# Minibinder substitutions at an acidic site on a MafI family immunity protein

The site on this MafI family immunity protein from Gottfriedia is mostly helical and rich in carboxylates, with histidines and small or aliphatic side chains scattered among them. A binder has to accommodate those charges, which are costly to remove from water, while fitting against the nonpolar surface between them. The starting design is a helical minibinder of 82 residues that faces the site with helix 1, helix 3 and adjoining loops.

Target sequence: MNLNSQIKNIVEGMSELSKNDIQAINELLVHDEWGVALEHLCASLIEDNINISNEQFIEIRNIGEKMKMESSLWEELNYFIR

Starting binder sequence: MTEQELENERNKRRYERYLSIFRRLAESPKVPDDLKKLIYRMVYEISSVVYRLLDGNPVDEEDEEVVDKAKEALKEIAERIR

Here is the predicted structure of the unmutated complex.
Amino acid sequence: MNLNSQIKNIVEGMSELSKNDIQAINELLVHDEWGVALEHLCASLIEDNINISNEQFIEIRNIGEKMKMESSLWEELNYFIR
Amino acid sequence: MTEQELENERNKRRYERYLSIFRRLAESPKVPDDLKKLIYRMVYEISSVVYRLLDGNPVDEEDEEVVDKAKEALKEIAERIR
Repeated sequence: MNLNSQIKNIVEGMSELSKNDIQAINELLVHDEWGVALEHLCASLIEDNINISNEQFIEIRNIGEKMKMESSLWEELNYFIR
Repeated sequence: MTEQELENERNKRRYERYLSIFRRLAESPKVPDDLKKLIYRMVYEISSVVYRLLDGNPVDEEDEEVVDKAKEALKEIAERIR
């Protein structure tokens, strides 16, 4: 499963994300802006105080590590694990 | 560290997350050139908030409006990315 599909699956499992954020993230994924899409996802979750599961956090972290992004991108999501 | 200093650090990270997104979009060849002005304006406005926070100022109502602007700009850019 490629990174695009992994991010898409995570977003589809997050019903608390706003419709505008889901739409924006999906458009970024369609156009292969995977890094921006992941950053947008993390920013949206934190901004809107959306709790995530431990499994969702691990998936986000794994994707960010595979893309060699800075850990600061997802680190604060630890405080949102329910 | 004071409570205000902790709050400013949280807000600095908050604005830096949006700043990172717009900096990535500024470098993307998939973003239409007519949107680069919007991106540069968002980078400027978000950076100004970060500098205010580094100077010890709390987030004010005008700074909160920058987050709203950032969300709207992200939606517009995502809808027009190629």

All structures and binding outcomes here are computed, and none has been checked by experiment. Each variant is made from the working design, meaning the best one so far, and is compared with it. Substitutions always refer to the binder.

## I21V

For the I21V variant, the predicted strength of binding shrinks. Binder I21, in helix 1, rests against target E39, as does the valine. Elsewhere, binder Y18, R24 and V67 pick up contacts with target A43, G35 and E47, respectively, while binder K71 stops leaning on target E47. Valine is one carbon smaller and may fill the space less well, though the contacts give no clear cause. I21 stays.

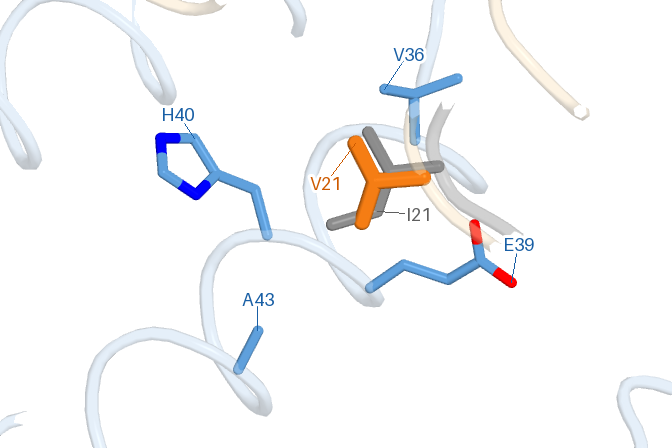
I21V near target V36, E39, H40 and A43, with the old side chain in gray, the new one in orange and target residues in blue. Here and below, any dashes link polar atoms that lie close in one sampled model; the discussion ignores those that don't recur across predictions.

## D33E

D33E is predicted to make the binder hold the target no differently. This binder position lies in helix 2, and neither side chain has a lasting contact with the target. Lengthening an acid away from the interface presumably changes little, and the working design keeps D33.

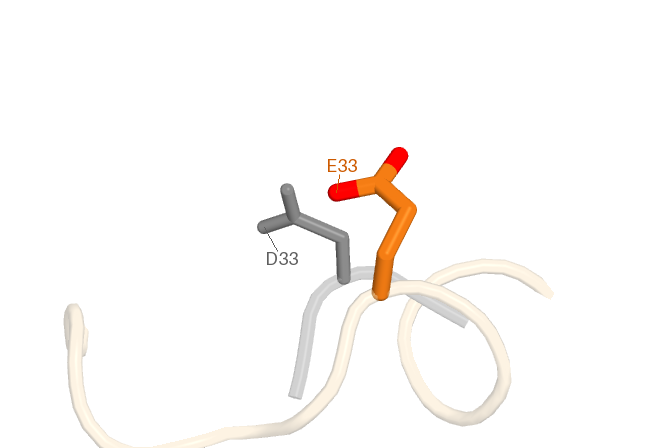
D33E, with no target residue close enough to be drawn.

## A78E

A78E is likely a large setback. Binder A78, in helix 3, sets its methyl group against target A24 and L28. With glutamate there, the complex cannot be placed reliably, so its contacts are unknown. A longer, charged side chain probably fits poorly in this close, nonpolar spot. The alanine is kept.

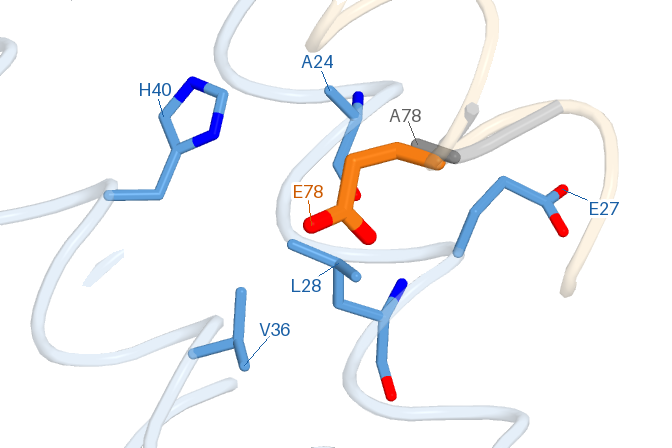
A78E laid onto the earlier design's pose, with target A24, E27, L28, V36 and H40.

## K75R

With K75R, the modelled association with the target seems to hold. Binder K75, in helix 3, lies against target N20, and arginine does the same. Both are long, flexible and positively charged, and the guanidinium group finds no new partner. The substitution is not adopted.

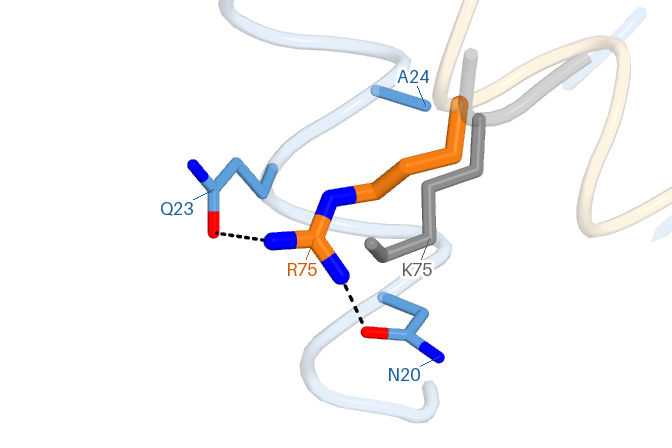
K75R beside target N20, Q23 and A24.

## Y51K

The Y51K variant is expected to bind about as tightly as the working design. Binder position 51 is in helix 2 and makes no persistent target contact as either tyrosine or lysine. The added positive charge is apparently too remote to benefit from the acidic site, and Y51 remains.

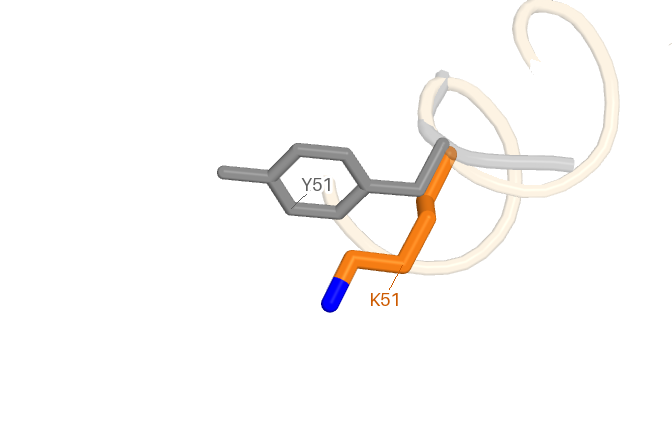
Y51K, which has no target residue near enough to show.

## R24M

Predicted binding weakens with R24M. Binder R24, in helix 1, lies along target V36 and E39 and forms a salt bridge with E39. Methionine offers a long nonpolar chain but no charge, and the variant yields no dependable binding geometry. Loss of the salt bridge is a plausible cause, and R24 is retained.

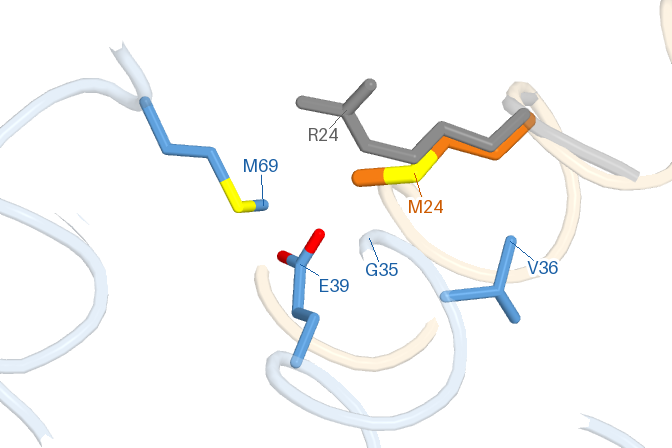
R24M with target G35, V36, E39 and M69.

## R14Y

R14Y makes the binder much worse at engaging the target in the model. Binder R14, in helix 1, forms a salt bridge with target E47. Tyrosine can donate a hydrogen bond, but it is neutral and far less flexible. The variant's placement is uncertain, so the importance of that charge pair is an inference. The arginine stays.

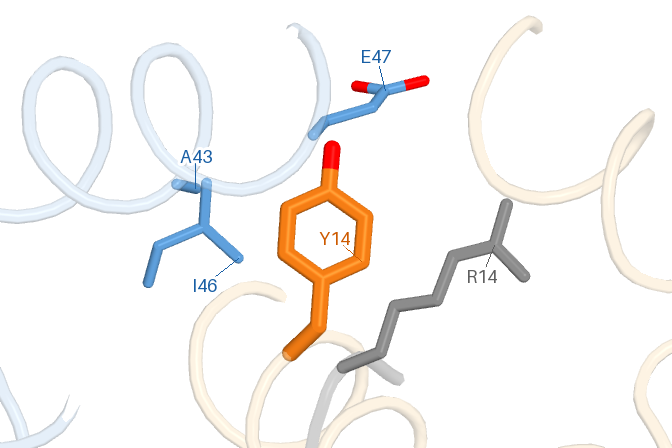
R14Y close to target A43, I46 and E47.

## R24L

R24L is a predicted setback. Like methionine, leucine could in principle cover target V36, but it cannot replace binder R24's salt bridge with target E39, and again no trustworthy arrangement emerges. Similar results for a straight and a branched hydrophobic side chain suggest that the charge matters here. The working design is unchanged.

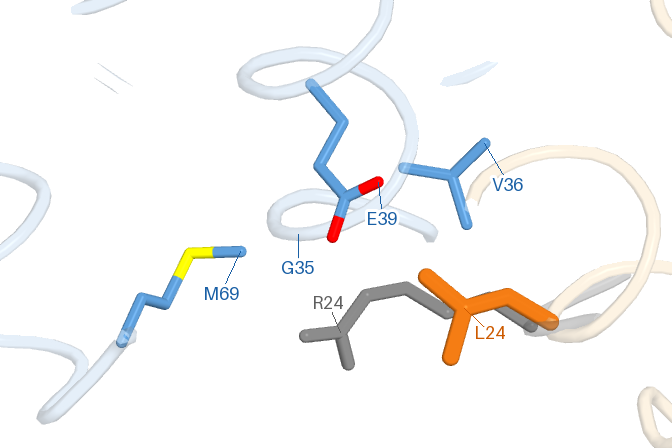
R24L alongside target G35, V36, E39 and M69.

## K30F

With K30F, the computed association seems to deteriorate. Binder K30, in the loop after helix 1, hydrogen-bonds to the backbone of target H31 and touches both H31 and E33. Phenylalanine keeps only the contact with target E33. Its ring has no hydrogen-bond donor and probably suits this acidic edge of the site less well than an amine. K30 is kept.

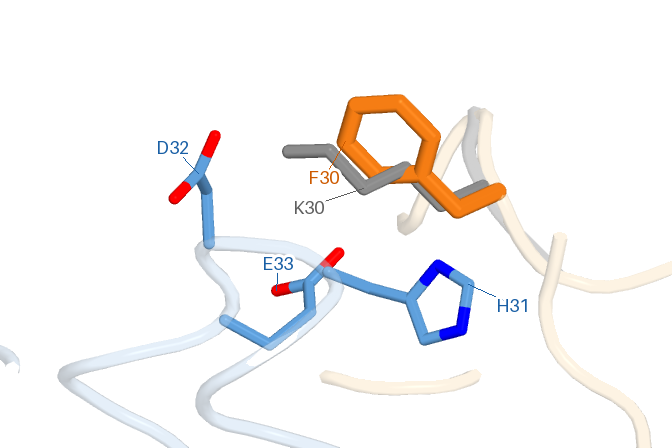
K30F next to target H31, D32 and E33.

## A78R

The A78R variant may well bind far less tightly than the working design, according to the prediction. Arginine replaces the small methyl group that meets target A24 and L28, and the binder no longer settles in a credible position. Since both charges fare badly here, lack of room is a likelier explanation than the sign of the charge. A78 remains.

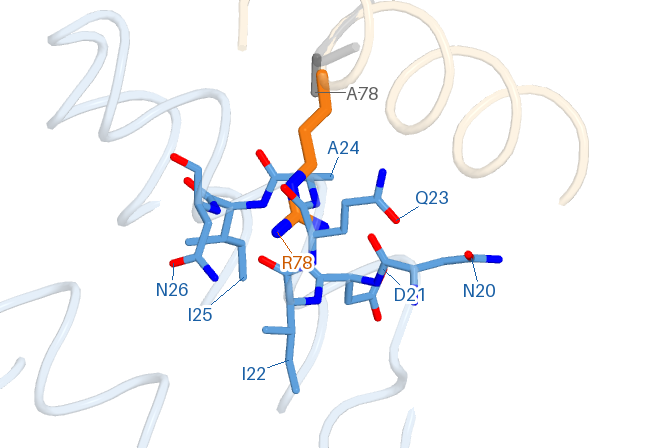
A78R overlaid on the earlier design's pose, with target N20, D21, I22, Q23, A24, I25 and N26.

## L74I

For the L74I variant, predicted binding strength grows substantially. Binder position 74, in helix 3, sits against target H40 before and after. The changes appear nearby, where binder I21 now also reaches target H40, binder Y18 meets target A43, and binder V67 meets target E47.

Isoleucine has the same volume as leucine but branches closer to the backbone, which may let helices 1 and 3 seat more snugly. The Y18 and V67 contacts also appear with I21V, so they are unlikely to explain the gain alone. L74I enters the working design.

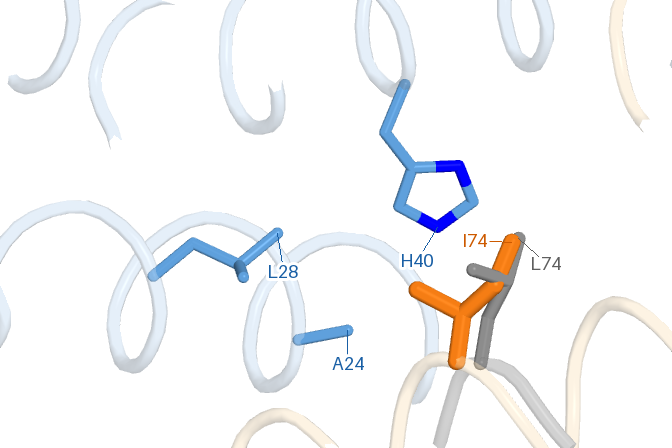
L74I with target A24, L28 and H40.

## E79S

E79S leaves the binder's predicted hold on the target about the same. Binder position 79, in helix 3, only grazes target E27 as either glutamate or serine. Binder K75 gains a hydrogen bond to target N20, while binder A78 loses a contact with target E27 that it has in the working design. Removing an acid from this marginal position brings no evident benefit, so E79 stays.

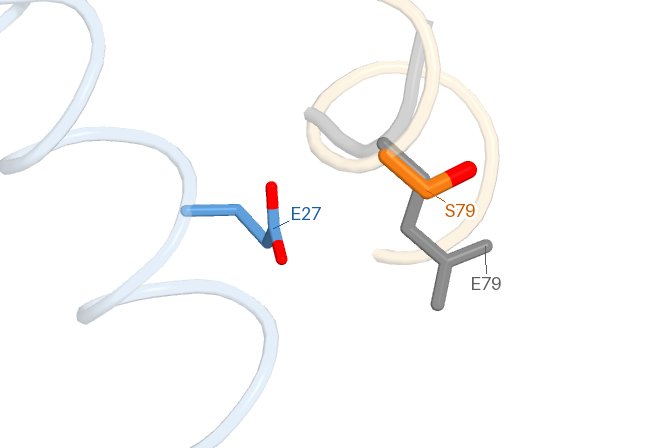
E79S near target E27.

## R17Y

R17Y is likely a major setback. Binder R17, in helix 1, lies over target A43 and I46 and forms a salt bridge with target E76. Tyrosine keeps the nonpolar contacts, extends them to target C42 and L73, and hydrogen-bonds to the L73 backbone. Binder R13 also comes to rest against target E76.

Position 17 loses its salt bridge, however, and the broader contact apparently cannot make up for that. An interface can touch more of the target and still be less favorable. R17 is retained.

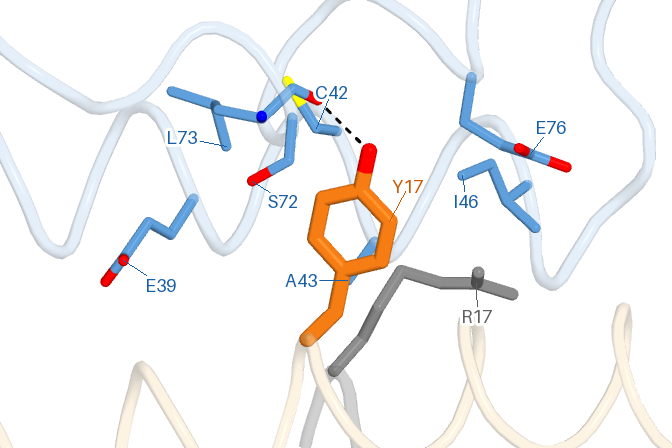
R17Y among target E39, C42, A43, I46, S72, L73 and E76.

## A78E in the L74I background

With A78E added to L74I, the modelled association seems to deteriorate sharply. Binder A78 now touches target E27 as well as A24 and L28, and glutamate once more leaves the complex without a reliable structure. Repulsion from target E27 could add to the crowding, and L74I evidently does not make the position more tolerant. The alanine stays.

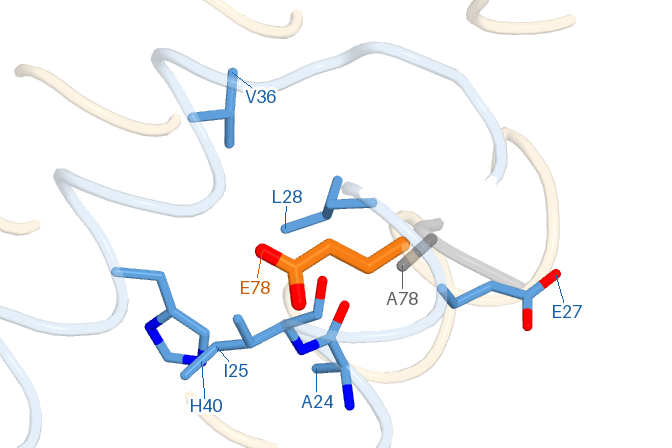
A78E in the L74I background, placed on the earlier design's pose, with target A24, I25, E27, L28, V36 and H40.

## K75T

The K75T variant is predicted to bind more tightly than the working design. Binder K75 lies against target N20 and Q23 at this stage, whereas threonine only brushes target N20 and A24. Binder A78 also loses its contact with target E27. These lighter contacts do not explain the gain. One possibility is that a short side chain is easier to accommodate here than lysine or arginine, which behaved alike. K75T is carried forward with L74I.

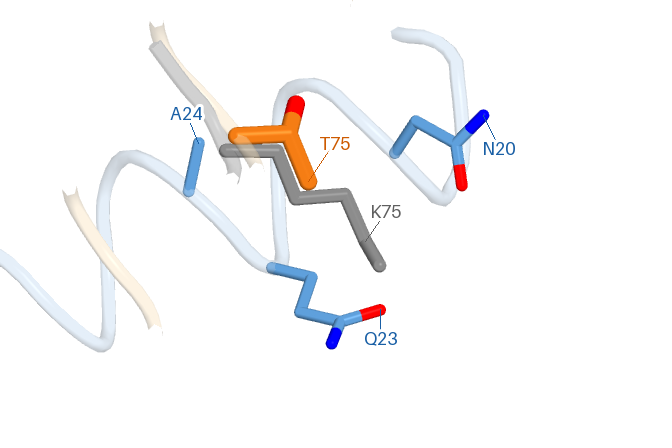
K75T facing target N20, Q23 and A24.

## I81L

Computed binding strength rises with I81L. Binder I81, in the loop at the C-terminus, touches target H31 and hydrogen-bonds to it through its own backbone. Leucine preserves both interactions and also reaches target L28. In addition, binder T75 now settles against target N20 and hydrogen-bonds to it. Moving the branch point outward probably helps the side chain cover the nonpolar surface of target L28. I81L joins the working design.

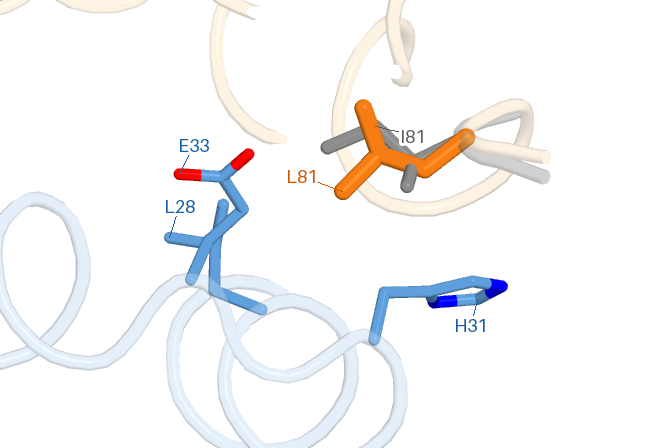
I81L with target L28, H31 and E33.

## L81S

L81S is expected to make the binder engage the target far more weakly. Serine keeps the backbone hydrogen bond and the contact with target H31 but no longer reaches target L28. Binder A78 gains a backbone hydrogen bond to target H31, while binder K30 loses its hydrogen bond to the target D32 backbone and its contact with target E33. With leucine ahead of isoleucine and serine well behind leucine, position 81 appears to need nonpolar bulk and reach. L81 is kept.

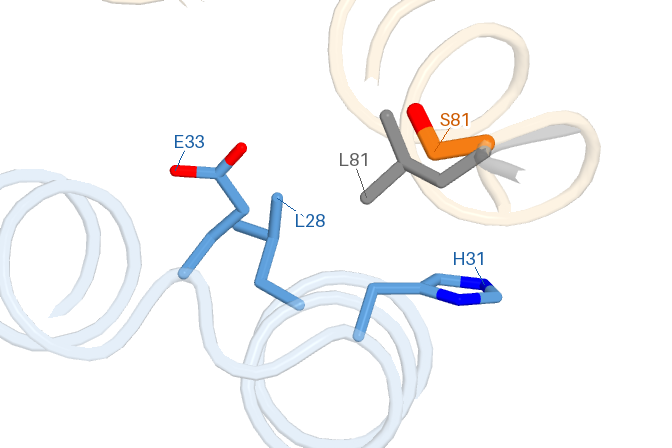
L81S beside target L28, H31 and E33.

## A78F

A78F is a large setback in the prediction. Phenylalanine puts a rigid ring where binder A78 fits against target A24, E27 and L28, and the resulting complex is too uncertain to interpret. Acidic, basic and aromatic replacements all fare much worse than alanine, which points to size as the shared problem. A78 remains.

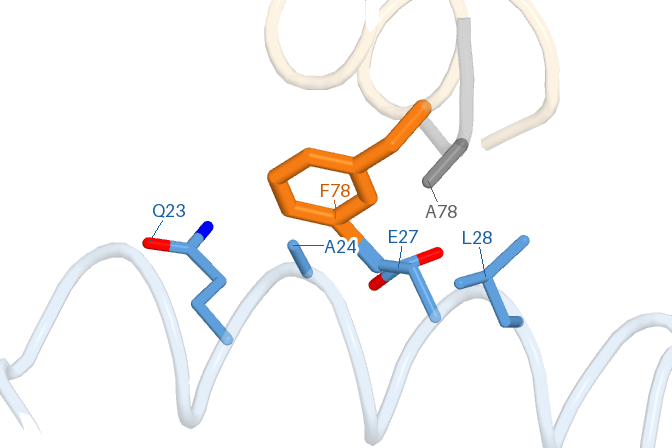
A78F near target Q23, A24, E27 and L28.

## L74I/K75T/I81L

The best design overall is L74I/K75T/I81L. Its modelled interface is confident, and it is predicted to bind far better than the starting design. All three substitutions lie in helix 3 or just beyond it, and L74I gives the largest step.

Final binder sequence: MTEQELENERNKRRYERYLSIFRRLAESPKVPDDLKKLIYRMVYEISSVVYRLLDGNPVDEEDEEVVDKAKEAITEIAERLR

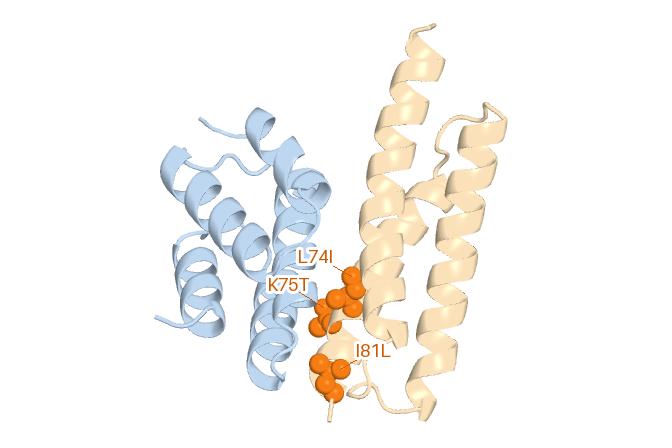
The whole final complex, with the target in pale blue, the binder in pale orange and the side chains that differ from the start as orange spheres.

## What the target wants from a binder

The predictions favor positive side chains matched to the target's acids. Binder R14, R17 and R24 pair with target E47, E76 and E39, respectively, and binder K30 donates hydrogen bonds to the backbone of target H31 and D32. Every aromatic or aliphatic replacement tried at these positions lowers predicted binding, even one that adds contacts. Binder R13 also pairs with target E76, and binder K71 with target D21 and D48, although neither is varied here.

Between the charges, the predictions favor an exact fit. On the binder, that means isoleucine at 21 against target E39 and H40, isoleucine at 74 against target H40, and leucine at 81 against target L28 and H31. Position 78 does best with alanine, facing target A24, E27 and L28, and position 75 with a short, polar threonine beside target N20. The changes tried at binder positions 33, 51 and 79 make little difference.

On this computed evidence, the changes to avoid are enlarging binder position 78, shrinking position 21 or 81, and trading the interface arginines or K30 for hydrophobic side chains.